Side-chain substitutions in a minibinder against a Streptomyces DUF4873 protein

The starting design was a 91-residue minibinder that laid four strands against a DUF4873 domain-containing protein from Streptomyces. All structures here were computed, and the binding outcomes were predicted from those models rather than measured.

Target sequence: MAKRYESEAHVVIGGEEIPVYARFDVFTDSGIKQWHGTLGSSEPGLGYKLVTADRVRLCMPDGKEGAIVATHADGGELVPFTGSGPSPT

Starting binder sequence: SSEKYKKIFRLFLKEGAKRLGGRILAIQEDPNSIAGNLLVPDPKKPGPKDKVLITAIMDFSENPHIKIIGADEKSKKELEKIFEEAIKKVQ

On the binder's first strand, L25 and A26 rested on target V51 and T52. Binder Q28 lay against target D54 and hydrogen-bonded to the I68 backbone, while binder D30 touched A67 and formed a salt bridge with R55. On the second strand, S33 hydrogen-bonded to target S84, and A35 met target V69. The third strand's L53, T55 and I57 covered target V69, T71 and T82. On the fourth, H65 met target I32, K67 hydrogen-bonded to target Q34, and I69 leaned on target T71 and T82.

Each mutant was made from, and compared with, the parent sequence, meaning the best binder up to that point.

1. A35L ranked lower than the starting design. The second-strand alanine had sat against target V69, and with leucine the binder could not be placed reliably. The space probably suited a methyl group better than a larger, branched side chain.

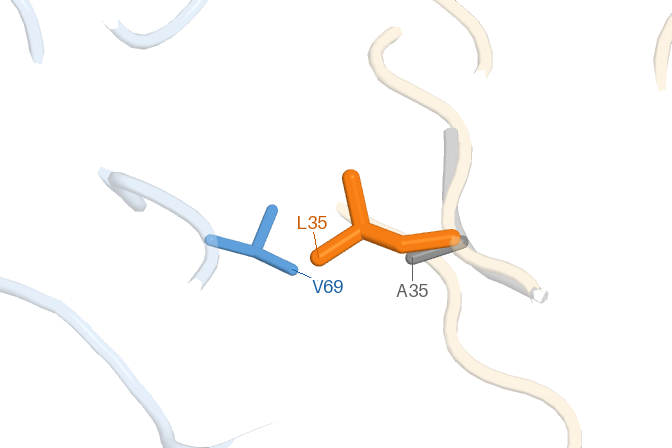
A35L is overlaid on the parent's pose beside target V69, with the old side chain gray, the new one orange and target residues blue. Here and below, any dashes link polar atoms that lie close in one sampled model; the text counts only contacts that most of the models share.

2. I27Y was predicted to be damaging. This first-strand isoleucine had only grazed target D54, yet the mutant had no dependable binding pose. So marginal a contact did not explain the result.

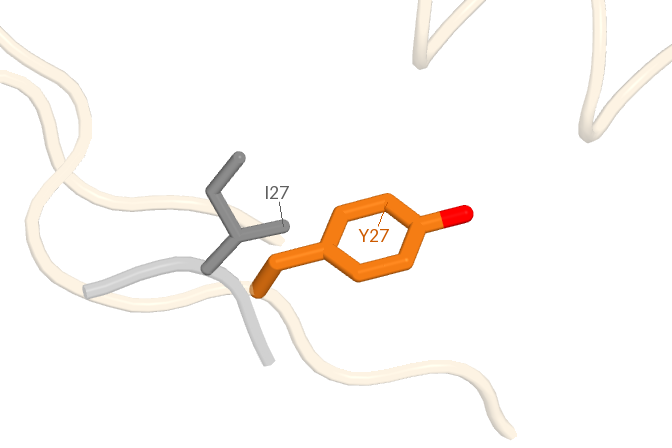
I27Y is shown with no target residue near enough to be drawn.

3. K67R made predicted binding far stronger, and this mutant became the parent sequence. On the fourth strand, arginine kept lysine's hydrogen bond and packing with target Q34 and added a hydrogen bond to the G83 backbone. Its broad guanidinium group can donate to several acceptors at once, which plausibly accounted for the gain. Elsewhere, binder Q28 met target V56, and binder N37 bonded to the target's A70 backbone.

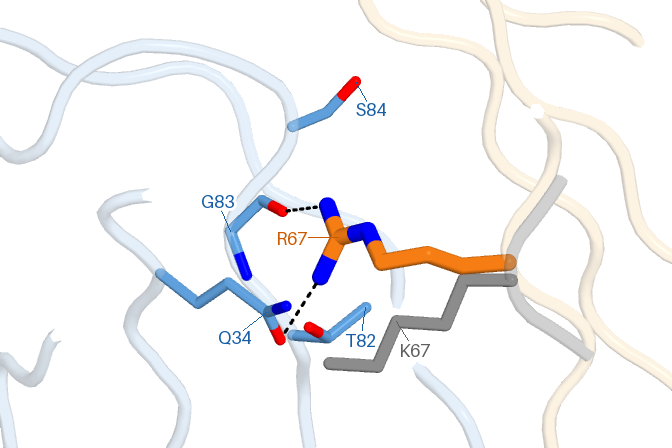
K67R is shown with target Q34, T82, G83 and S84.

4. D30Y ranked far lower. In the current parent, this first-strand aspartate formed salt bridges with target R55 and R57 and touched A67. With tyrosine, modelling gave no trustworthy complex, probably because a bulky neutral ring had replaced the charge that complemented the arginines.

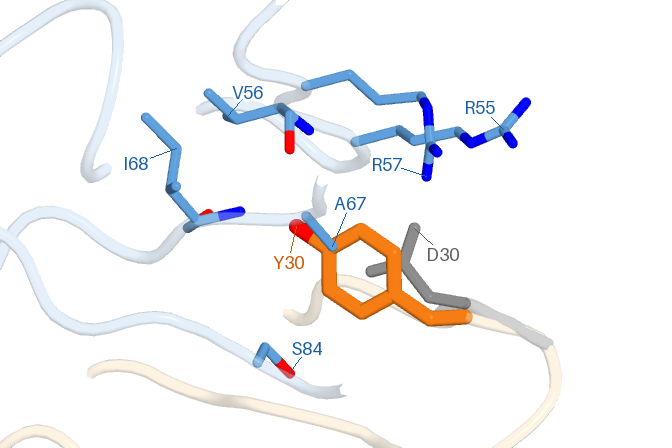
D30Y is overlaid on the parent's pose near target R55, R57 and A67.

5. A26K was predicted to be advantageous and was carried forward. Alanine had touched target T52 from the first strand, whereas lysine lay along V51 and hydrogen-bonded to the backbone of L50 and A53. Its length apparently brought an amino group within reach of their carbonyl oxygens. Binder Q28 also shifted its packing from target D54 and V56 to R55, binder T55 bonded to the A70 backbone, and binder A35 lost contact with V69.

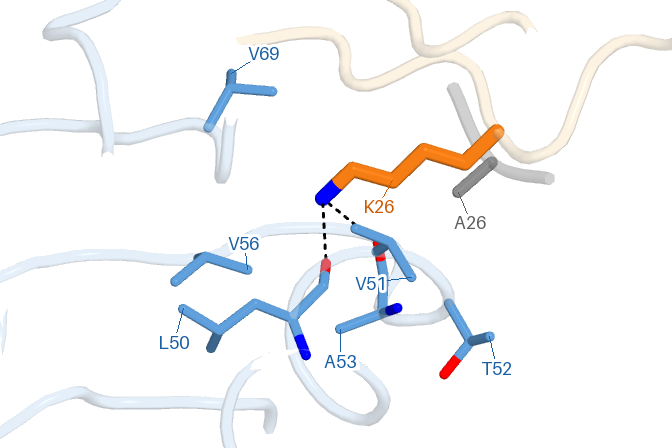
A26K is shown with target L50, V51, T52 and A53.

6. I57V ranked higher and joined the parent sequence. Isoleucine on the third strand had contacted target T82 and S84, while valine kept only S84. A smaller residue that still favors strands may have fitted more comfortably, but the contacts alone did not explain the gain.

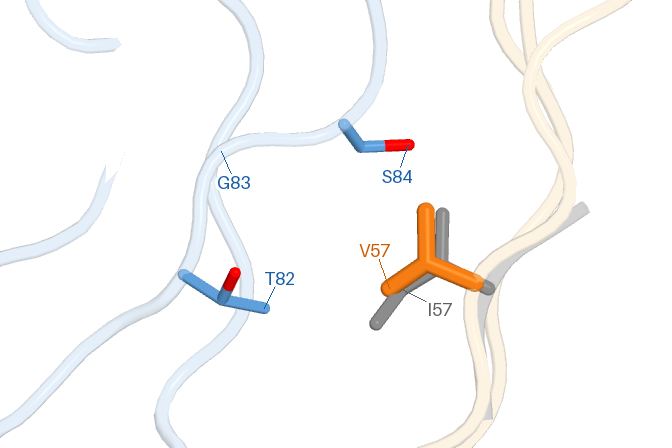
I57V is shown beside target T82, G83 and S84.

7. With S33K, predicted binding was far weaker. The second-strand serine had nestled against target S84, hydrogen-bonding to its side chain and backbone. The mutant found no convincing pose, suggesting that lysine was too long for this close polar contact.

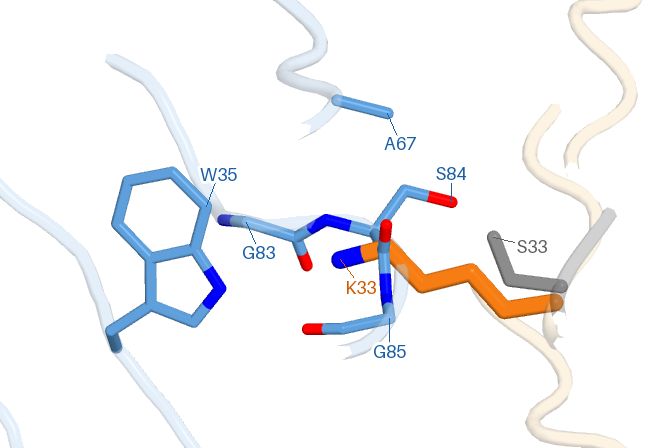
S33K is overlaid on the parent's pose near target W35, A67, G83, S84 and G85.

8. H65I was predicted to be tolerated, ranking about level, and the parent kept histidine. Either residue rested on target I32 from the fourth strand, so this contact did not seem to need histidine's polar ring.

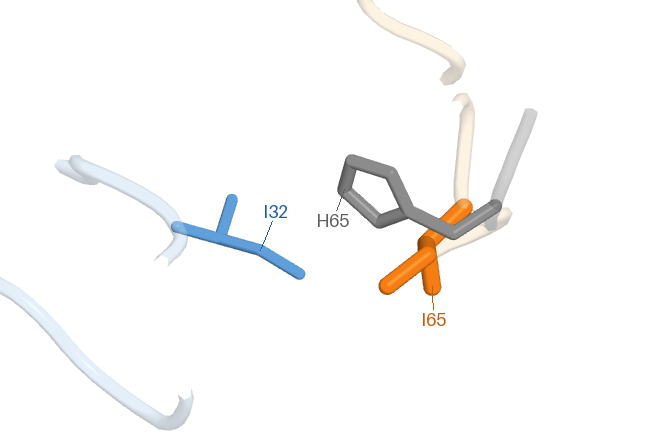
H65I is shown with target I32.

9. N32E left predicted binding essentially unchanged and was not retained. Asparagine in this binder loop had just brushed target P86, and glutamate made fuller contact with it. Proline offered the new charge no partner, which may be why the closer approach mattered little.

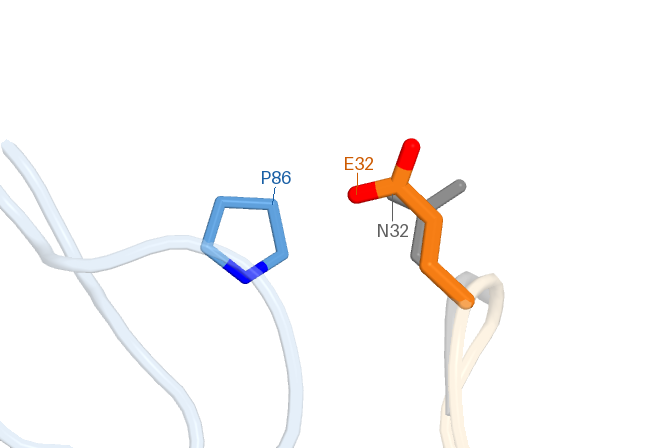
N32E is shown beside target P86.

10. D30E strengthened predicted binding and entered the parent sequence. In the model of the preceding parent, aspartate paired only with target R55, whereas glutamate formed salt bridges with R55 and R57 and still touched A67. The extra methylene probably made it easier to span the arginines. Binder L53 also gained contact with target V51, although binder S33 lost its packing on S84 and binder D59 lost a hydrogen bond to the G85 backbone.

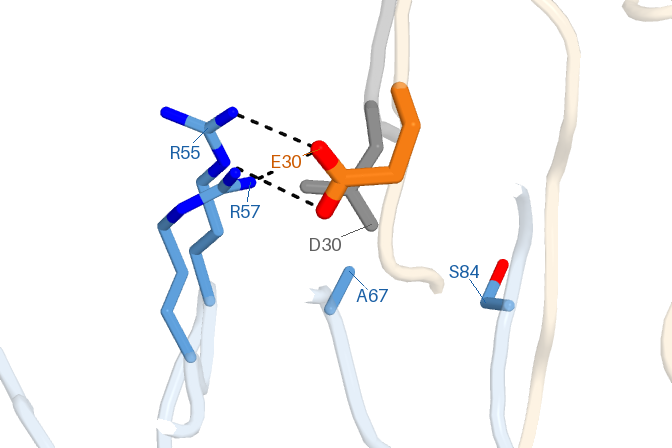
D30E is shown with target R55, R57, A67 and S84.

11. E30P was predicted to be severely damaging. Proline touched target A67 and S84 but gave up the salt bridges to R55 and R57. Lacking a backbone amide hydrogen, it may also have disturbed the first strand. The return of the binder S33 and D59 contacts lost with D30E did not compensate.

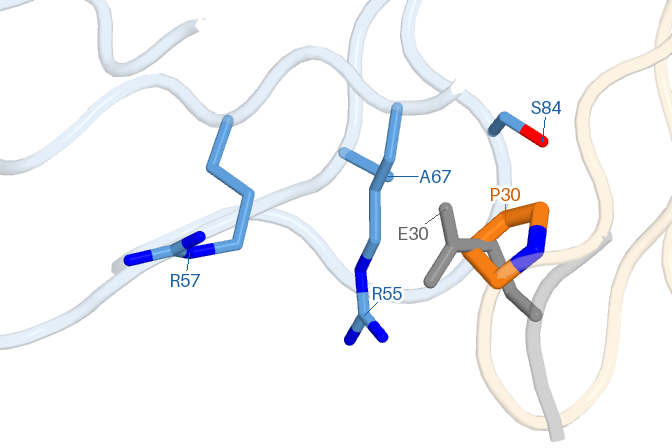
E30P is shown near target R55, R57, A67 and S84.

12. Q28I ranked far below the parent sequence. The first-strand glutamine had lain against target R55 and hydrogen-bonded to the backbone of V56 and I68. Isoleucine merely touched target V69, and binder L25 came away from V51. The likely cost was leaving those backbone groups without a polar partner.

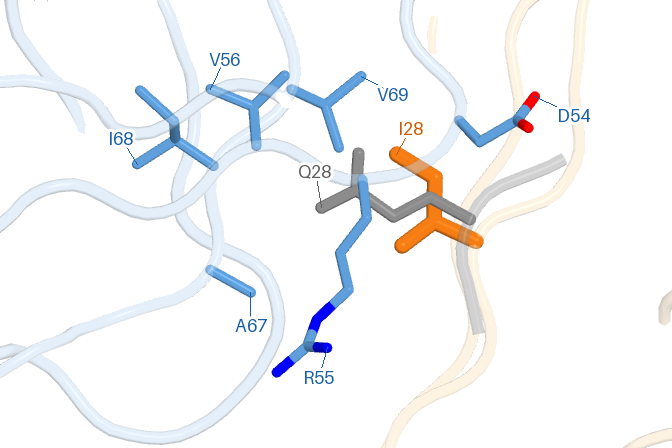
Q28I is shown with target R55, V56, I68 and V69.

13. Q28H weakened predicted binding. Histidine traded glutamine's contacts for packing on target V51 and V69 and a hydrogen bond to the A53 backbone. Binder K26 lost its bonds to L50 and A53, settling against target T52, A53 and D54, and binder L53 lost V51. Histidine thus seemed to compete with its neighbor while leaving glutamine's role unfilled.

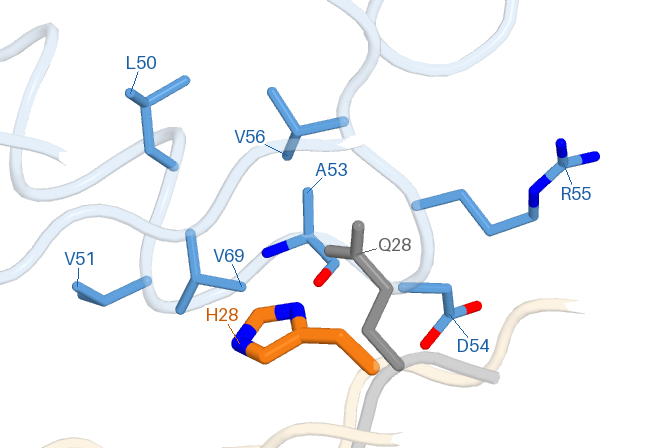
Q28H is shown with target L50, V51, A53 and V69.

14. E30S ranked lower. Serine only skimmed target A67 and S84 and made no salt bridges, although binder S33 and D59 regained their contacts with target S84 and G85. It was presumably too short, as well as uncharged, to engage the arginines.

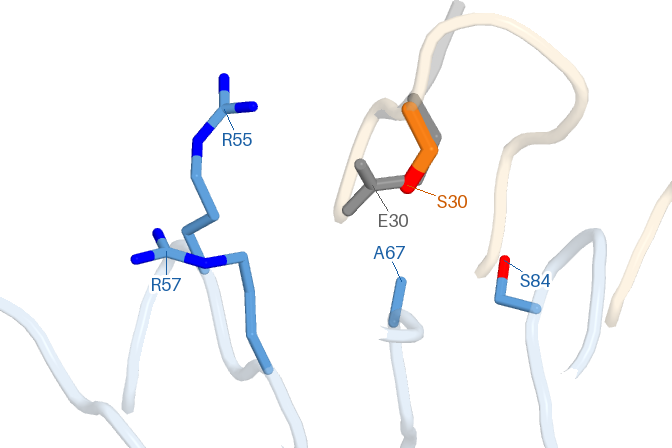
E30S is shown beside target R55, R57, A67 and S84.

15. For E30M, predicted binding was weaker. Methionine lay against target R55, R57 and A67, binder Q28 and E29 gained hydrogen bonds with R55, and binder S33 again packed against S84. Because methionine has roughly glutamate's reach, the result suggested that the negative charge mattered more than the added contacts.

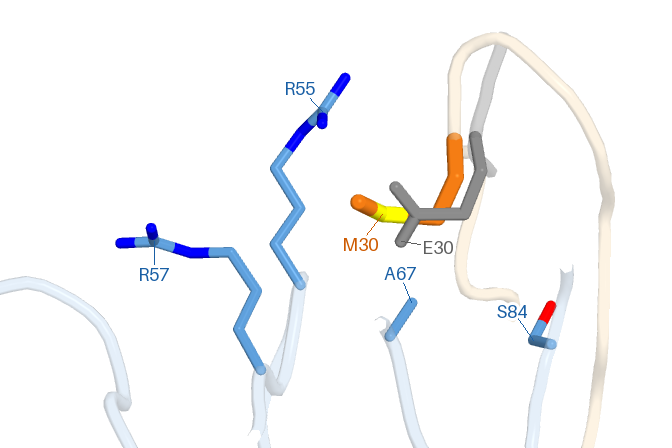
E30M is shown with target R55, R57, A67 and S84.

16. Q28K was predicted to be damaging. Lysine touched target V69 and bonded to the backbone of L50, V51 and A53 in place of V56 and I68. Binder K26 surrendered its backbone bonds for packing on target T52 and D54 and a salt bridge with D54, while binder L53 lost V51. As with histidine, the new residue appeared to take over a site that K26 had already served.

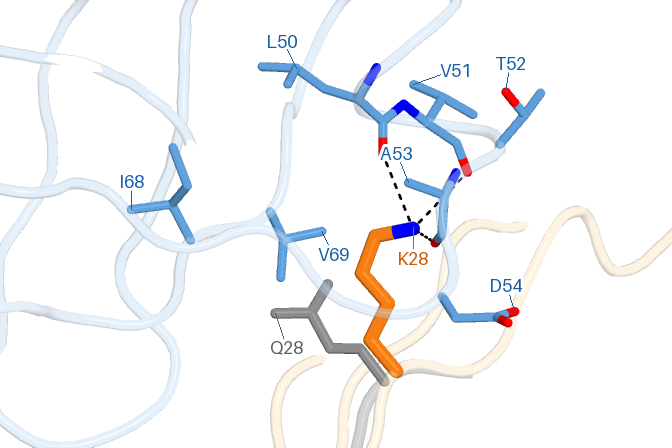
Q28K is shown with target L50, V51, A53, D54 and V69.

17. S33N ranked below the parent sequence. Asparagine kept serine's hydrogen bond to target S84 and pressed against S84 and G85, but lost the bond to the G85 backbone. Even a modestly larger polar residue seemed to fit this loop less well.

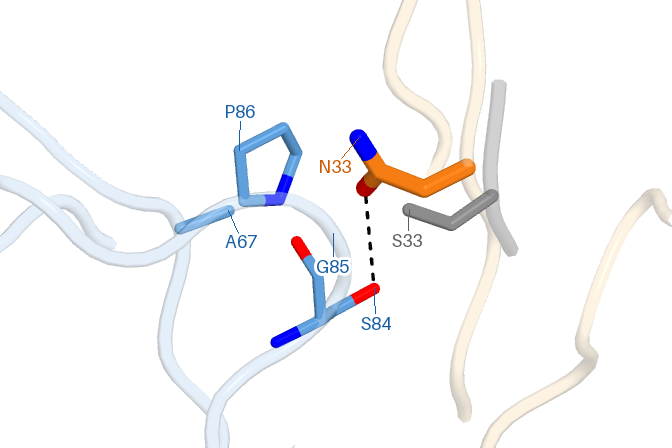
S33N is shown with target A67, S84, G85 and P86.

The best design overall was mutant 10, which combined A26K, D30E, I57V and K67R. It ranked far higher than the start, and its interface was predicted with confidence.

Final binder sequence: SSEKYKKIFRLFLKEGAKRLGGRILKIQEEPNSIAGNLLVPDPKKPGPKDKVLITAVMDFSENPHIRIIGADEKSKKELEKIFEEAIKKVQ

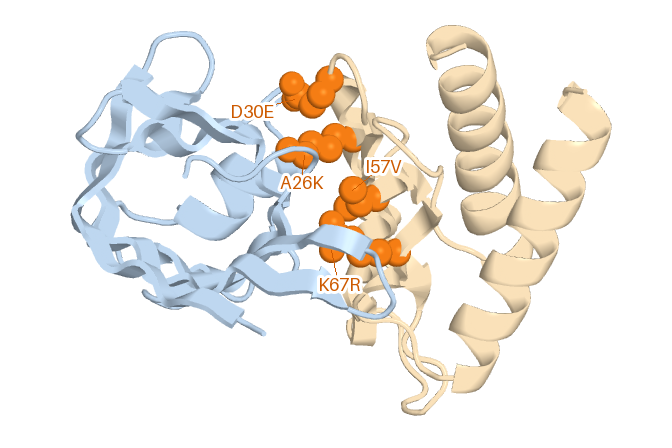
The final complex is shown with the target pale blue, the binder pale orange and the side chains that differ from the start as orange spheres.

Against this target, the predictions favored polar side chains of the right length to reach backbone groups. These were lysine at binder position 26 for target L50 and A53, glutamine at 28 for target V56 and I68, serine at 33 for the target's S84 and G85 loop, and arginine at 67 for target G83, beside Q34 and T82. They also favored an acid at binder position 30, preferably glutamate, facing target R55 and R57.

Around these, binder L25, L53, T55 and I69 covered target V51, V69 and T71, though they were never varied. Valine was preferred to isoleucine at binder position 57, while 32 and 65 tolerated the substitutions tried. The predictions argued against enlarging binder residues 33 or 35, placing tyrosine at 27, removing the charge at 30 (especially with proline or tyrosine), and replacing Q28 with a residue that was hydrophobic or competed with K26.